The target was arsenate reductase from Streptomyces scopuliridis.

Target sequence: MEIWINPACSKCTSALSVLDAEGAEYTVRRYLQDPPTVAELEELLTRLGLEPWDIARTGEIAATDLGLHTWSREASDRTRWITALAEHPSLIQRPIITADDGTAVVARTDAAIRSVLSPTPESDPA

Starting minibinder sequence: MSPELERRYNAVVERYRRLYERGFHDAALYMEALIEALRKGDVRAFERRLEIFEYIIEAIEEMAN

Folding the sequences together gives this model.
Amino acid sequence: MEIWINPACSKCTSALSVLDAEGAEYTVRRYLQDPPTVAELEELLTRLGLEPWDIARTGEIAATDLGLHTWSREASDRTRWITALAEHPSLIQRPIITADDGTAVVARTDAAIRSVLSPTPESDPA
Amino acid sequence: MSPELERRYNAVVERYRRLYERGFHDAALYMEALIEALRKGDVRAFERRLEIFEYIIEAIEEMAN
């Protein structure tokens, strides 16, 4: 299990506290100092089941400077969005947890955080 | 607790206190998790949480400057 954190973000420190309380074993990705590549982001988005604009923090200064809110959210612009996230990692929504089974979540709620602690169908009865 | 872990803990708590006095309170929740491990005598958890707390403090210091 790996968690992508901005340690100055309360959602990130809350997620860490939940993982620690549950005894989870994880590594920390310092994504602001060690930014993901375009290839890493593509794989991450596949695991999340999301598009790059779903994980872009449009309130950031970099988003304003790029005019990100004016960009098309169509397949033709998908690579443009991913490139922007790789070049401006502050745009990436956090925290992100990637589980060993290949699933991933944007871990901003207690439910999302806990979903990676029990990622099997057995913890989500239909 | 080893003397090395104790020195690291005392150093990072002093850095946290300085940030707290400047109005940077965001690390307070994780400080509670660090103290919990210390109180329980769980050395492995304490060392892991201490590493994370050091990273939290470093990042807040960078943002505050």
């Amino acid at each position: 299990m790996e968690i992508w954190i901005n340690p100055a973000c309360s959602k990130c420190t809350s997620a860490l506290s939940v993982l620690d309380a549950e005894g989870a074993e994880y590594t920390v990705r310092r994504y602001l100092q060690d930014p993901p590549t375009v290839a890493e982001l593509e794989e991450l988005l596949t695991r999340l089941g999301l598009e790059p604009w779903d994980i872009a923090r449009t309130g950031e200064i970099a988003a304003t400077d790029l005019g990100l809110h004016t960009w098309s959210r169509e397949a033709s612009d998908r690579t443009r969005w991913i490139t922007a996230l790789a070049e401006h990692p502050s745009l990436i929504q956090r925290p992100i947890i990637t589980a060993d089974d290949g699933t991933a979540v944007v871990a901003r709620t207690d439910a999302a955080i806990r979903s990676v602690l029990s990622p099997t169908p057995e913890s989500d009865p239909a | 607790m080893s003397p090395e872990l104790e020195r690291r803990y005392n150093a990072v708590v002093e850095r946290y206190r300085r940030l707290y006095e400047r109005g940077f309170h965001d690390a307070a929740l994780y400080m509670e998790a660090l103290i919990e491990a210390l109180r329980k005598g769980d050395v492995r958890a304490f060392e892991r949480r201490l590493e994370i707390f050091e990273y939290i403090i470093e990042a807040i210091e960078e943002m505050a400057n």

All structures and binding outcomes described here are computed predictions, with no laboratory measurement behind them.

Trial 1 made the replacement Y55W in helix 3 of the binder. Tyr55 had no assignable contacts, because the starting design could not be placed reliably on the target. The variant outperformed the start in silico and became the running best. Trp55 lay against target Ile5, Pro7, Val28 and Arg30. Its broad indole ring probably covered enough of this largely nonpolar patch of strand and loop to anchor the binder in one orientation.

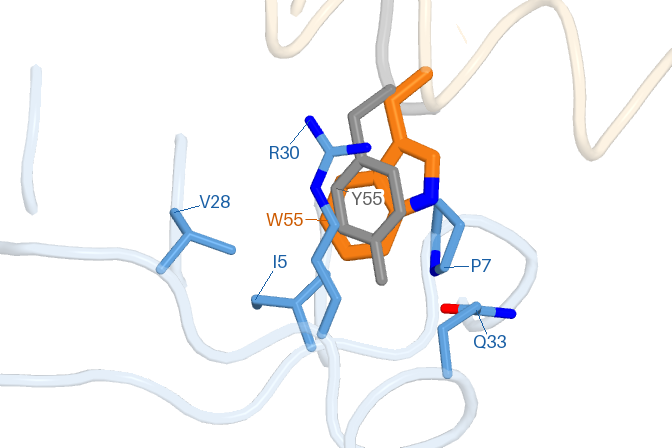
Y55W is shown with the old side chain in gray, the new one in orange, and target Ile5, Pro7, Val28, Arg30 and Gln33 in blue. Dashes in these pictures mark polar contacts in a single prediction; a bond that most other predictions lack is treated as absent in the text.

Trial 2 tested Y30V in helix 2, where the binder's Tyr30 rested on target Leu16 and hydrogen-bonded to target Asp20. Predicted binding was much weaker, and Tyr30 stayed. The variant had no dependable binding position. Valine is short and has no hydroxyl, so it could probably supply neither the ring's packing nor the hydrogen bond.

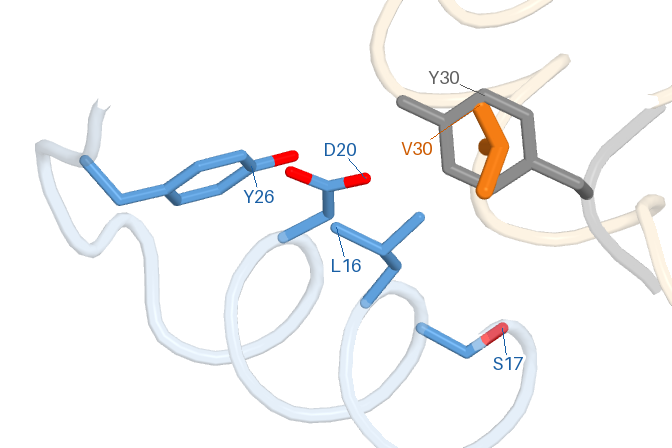
Y30V is shown beside target Leu16, Ser17, Asp20 and Tyr26.

Trial 3 introduced D26A in helix 2. The binder's Asp26 had made no consistent contact with the target. Computed binding was essentially unchanged, and the replacement was not carried forward. Ala26 touched target Ser10 and formed a backbone hydrogen bond to target Thr13. Such a bond needs no particular side chain, and the added contacts were apparently too minor to matter.

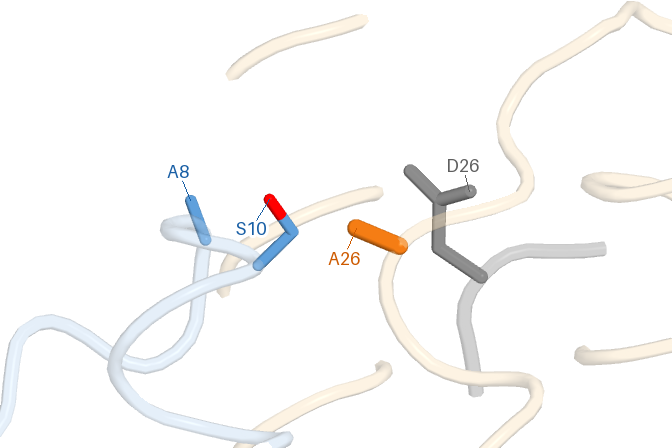
D26A is shown near target Ala8 and Ser10.

Trial 4 made W55F, exchanging the tryptophan that covered target Ile5, Pro7, Val28 and Arg30. The variant came out far behind the running best in the prediction, and it could no longer be placed with confidence. Phenylalanine, like the original tyrosine, has a single ring, which suggested that this patch needed the larger surface of the indole and that being aromatic was not enough.

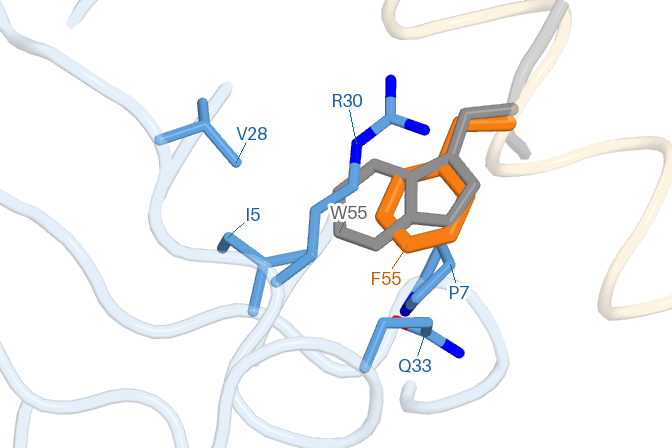
W55F is shown among target Ile5, Pro7, Val28, Arg30 and Gln33.

Trial 5 tested I52V in helix 3, where Ile52 leaned on target Val28. Computed binding went down sharply, so Ile52 was retained. No reliable complex emerged with valine. The side chain was only one carbon smaller, but that loss may have loosened the packing around Val28, a target residue that the binder's Trp55 also touched.

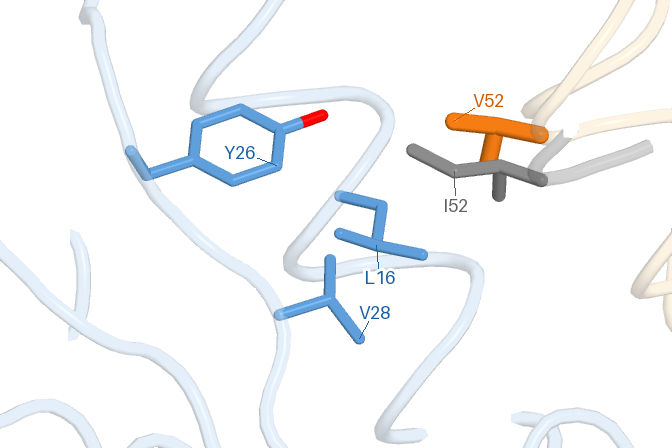
I52V is shown with target Leu16, Tyr26 and Val28.

Trial 6 introduced R48W, also in helix 3. The binder's Arg48 lay against target Tyr26 and hydrogen-bonded to its backbone. The variant ranked worse than the running best and was set aside. Its position on the target was uncertain. A rigid indole probably could not present a hydrogen-bond donor where the long, flexible arginine had placed one.

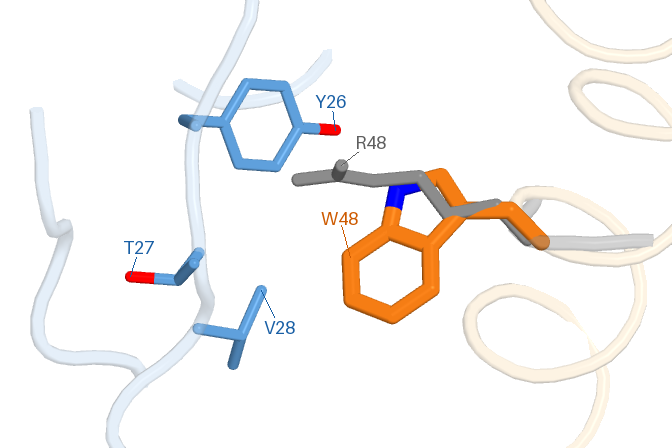
R48W is shown next to target Tyr26, Thr27 and Val28.

Trial 7 made R48N, putting a small polar residue in place of the arginine that reached target Tyr26 and its backbone. This design underperformed in silico. Asn48 made no lasting contact with the target. Asparagine can donate hydrogen bonds, but it was likely too short to span the gap.

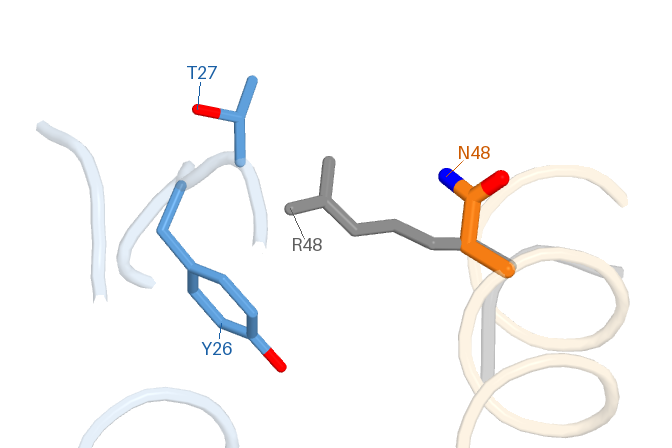
R48N is shown with target Tyr26 and Thr27.

Trial 8 tested Y30Q at the binder tyrosine that contacted target Leu16 and Asp20. It ranked far worse than the running best, and the prediction found no convincing placement for it. Glutamine could in principle hydrogen-bond to aspartate, so polarity alone seemed insufficient. Taken with the valine result, this pointed to a need for the flat ring, perhaps both to pack and to hold the hydroxyl in position.

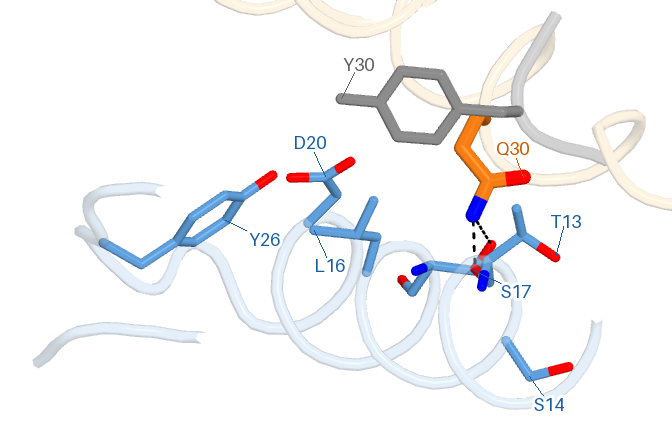
Y30Q is shown among target Thr13, Ser14, Leu16, Ser17, Asp20 and Tyr26.

Trial 9 introduced R48I, a branched hydrocarbon where Arg48 had both packed and hydrogen-bonded at target Tyr26. Predicted binding was weaker than for the running best. The variant lacked a well-defined binding mode. An isoleucine side chain cannot donate a hydrogen bond, and its nonpolar surface apparently did not make up for that.

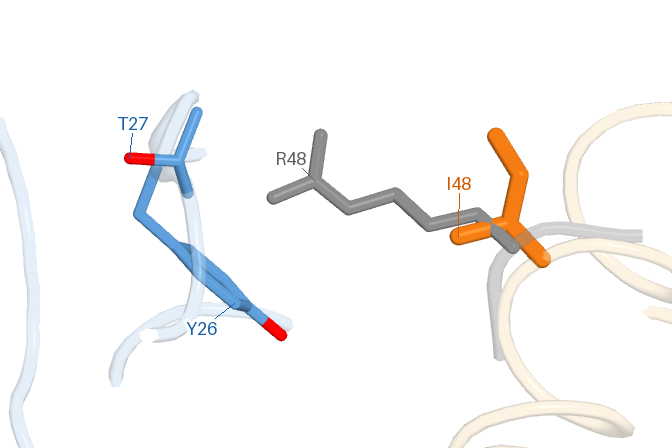
R48I is shown beside target Tyr26 and Thr27.

Trial 10 made I56K in helix 3, where Ile56 sat against target Pro7 and Thr13. Computed binding fell steeply, and the isoleucine was kept. With no trustworthy complex, the contacts of Lys56 could not be assigned. The likely difficulty was a charged group in a packed site beside the binder's Trp55, since burying a charge is costly without a partner to compensate for the lost water.

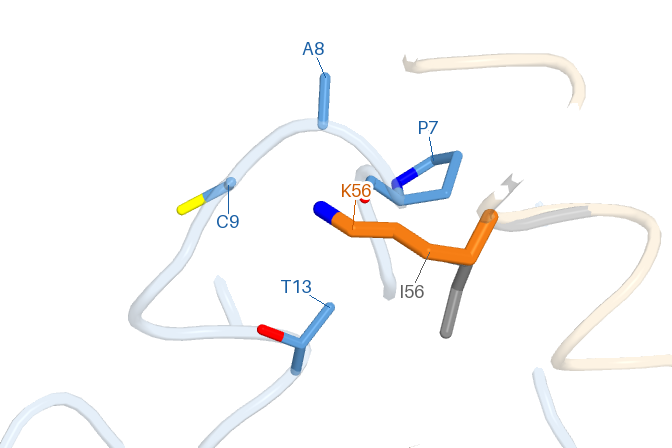
I56K is shown with the variant superimposed on the earlier design's pose, near target Pro7, Ala8, Cys9 and Thr13.

Trial 11 tested R48L, again replacing the arginine that engaged target Tyr26. The variant came out far behind the running best in the prediction and had no settled position on the target. Leucine suits a helix well, but its side chain cannot hydrogen-bond to the target backbone, which probably contributed. The contacts did not explain why it fared worse than isoleucine.

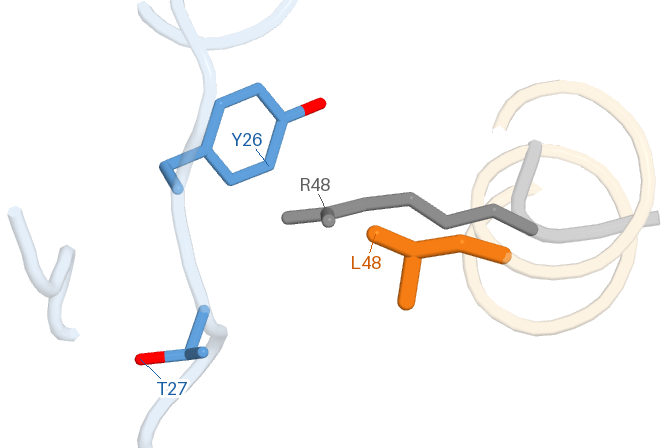
R48L is shown near target Tyr26 and Thr27.

Trial 12 introduced R48M, offering a flexible, uncharged chain where Arg48 met target Tyr26. The design ranked worse, and Arg48 remained. Met48 found no stable partner on the target. Aromatic, short polar, branched and flexible nonpolar side chains had now all fallen short here, suggesting that the site favored arginine's combination of reach and a charged, hydrogen-bonding tip.

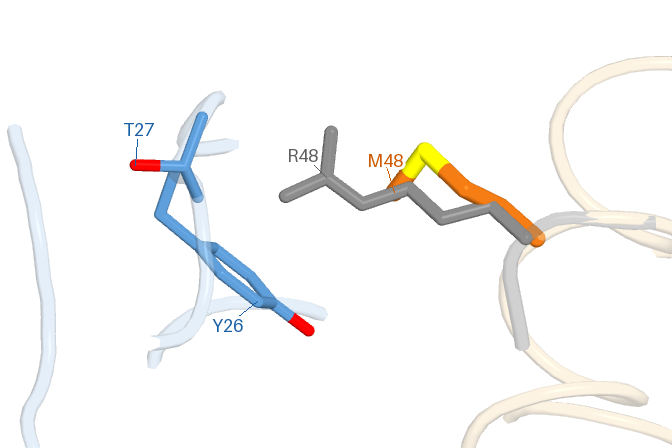
R48M is shown alongside target Tyr26 and Thr27.

Trial 13 made A33V in helix 2, where Ala33 only grazed target Asp20. Predicted binding was much stronger, and the design carrying Y55W/A33V became the running best. Val33 nestled against target Ser17, Asp20 and Ala21, so its two extra methyl groups probably filled a gap along the target helix. The binder's Arg49 lost its salt bridge to target Asp20, a loss that the improved packing appeared to outweigh.

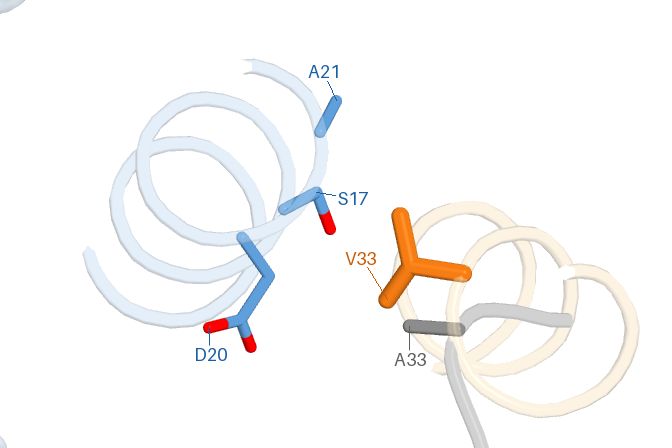
A33V is shown against target Ser17, Asp20 and Ala21.

Trial 14 applied W55F to the design that now contained Val33. Trp55 had still been resting on target Ile5, Pro7, Val28 and Arg30. The variant underperformed by a wide margin in silico and was dropped. Once more, phenylalanine gave no reliable complex. Better packing on helix 2 apparently could not stand in for the large ring on helix 3.

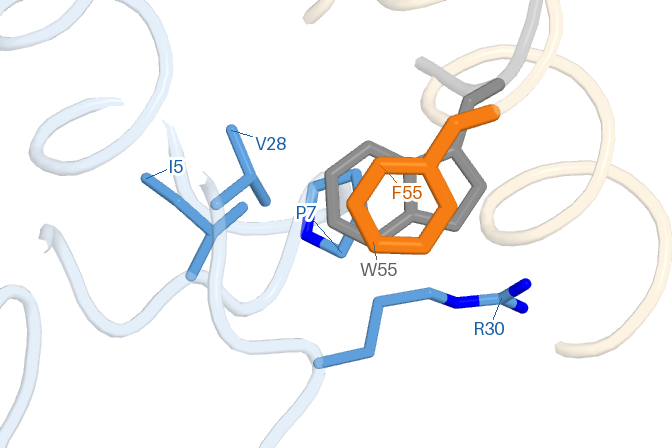
W55F is shown with target Ile5, Pro7, Val28 and Arg30.

Trial 15 tested A59L in helix 3, where Ala59 lay against the target loop residues Pro7 and Ala8. Computed binding went down greatly, so Ala59 stayed. The leucine variant could not be confidently positioned. Whereas Ala33 had hardly reached the target, Ala59 was already in close contact, and a larger side chain probably crowded the loop.

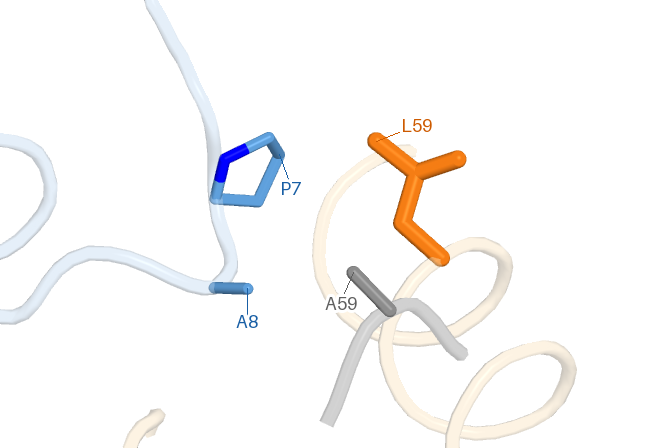
A59L is shown beside target Pro7 and Ala8.

Trial 16 introduced Y30L. In the running best, the binder's Tyr30 touched target Leu16, Ser17 and Asp20, with a backbone hydrogen bond to Ser17 and another hydrogen bond to Asp20. The variant ranked far worse and was not kept. Its placement was unresolved, as with valine and glutamine. Neither nonpolar bulk nor a polar group had sufficed alone, so the site probably depended on tyrosine's ring and hydroxyl together.

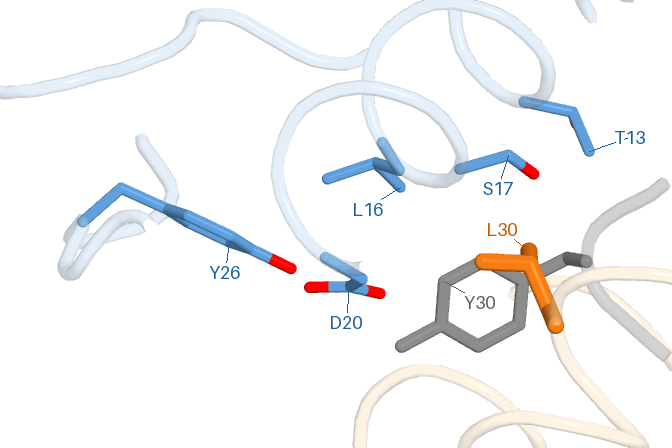
Y30L is shown among target Thr13, Leu16, Ser17, Asp20 and Tyr26.

Trial 17 made E36K in helix 2, at a glutamate with no persistent target contact. In the prediction, the variant came out far behind the running best. Lys36 made no regular contact either, but the interface changed elsewhere. The binder's Arg49 regained its salt bridge to target Asp20, while binder Asp26 lost the contact it had by then made with target Ser10, and binder Tyr30 lost its backbone hydrogen bond to target Ser17. Reversing the charge may have shifted how helix 2 sat on the target, although the contacts did not establish a cause.

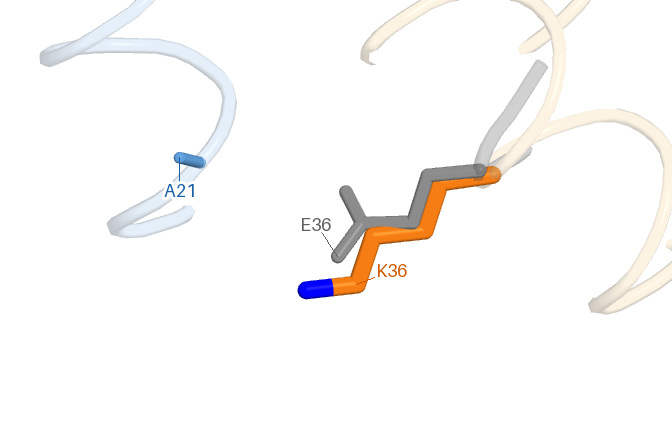
E36K is shown near target Ala21.

The best design overall carried Y55W/A33V. It ranked far better than the start and had a confidently predicted interface.

Final sequence: MSPELERRYNAVVERYRRLYERGFHDAALYMEVLIEALRKGDVRAFERRLEIFEWIIEAIEEMAN

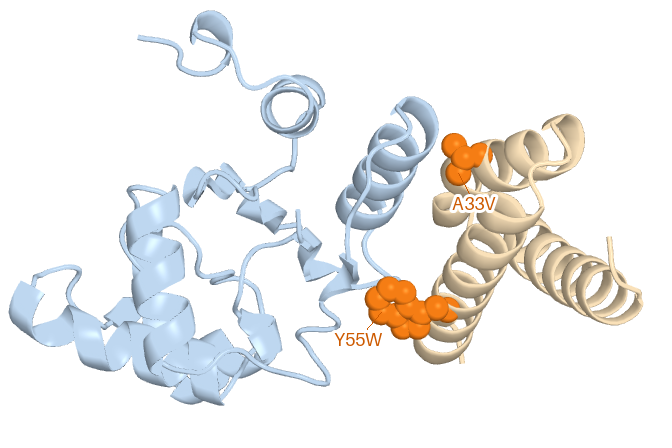
The whole final complex is shown with the target in pale blue, the binder in pale orange, and the side chains that differ from the start as orange spheres.

The predictions favored a binder that met this target with two helices. On helix 3, they favored tryptophan at position 55 to cover target Ile5, Pro7, Val28 and Arg30, and arginine at 48 to reach the backbone of target Tyr26. Position 56 was best left as a nonpolar isoleucine against target Thr13, and position 59 as a small alanine against target Pro7 and Ala8. Isoleucine was also preferred to valine at 52 when tested, although it was not among the final contacts.

On helix 2, the predictions favored tyrosine at 30 for packing and hydrogen bonding along target Leu16, Ser17 and Asp20, and valine at 33 to fill the space by target Ser17, Asp20 and Ala21. The modelled interface was completed by binder Asp26 at target Ser10 and Thr13, binder Leu29 at target Ser14 and Ser17, and, from helix 3, binder Arg49 at target Asp20. Of these three, only position 26 was varied, and it tolerated alanine.

The changes to avoid, as judged by computed binding, were a single ring at 55, a shorter chain at 52, lysine at 56, the bulk of leucine at 59, and giving up Tyr30 or Arg48. The predictions also favored glutamate over lysine at 36, even though neither held a contact with the target.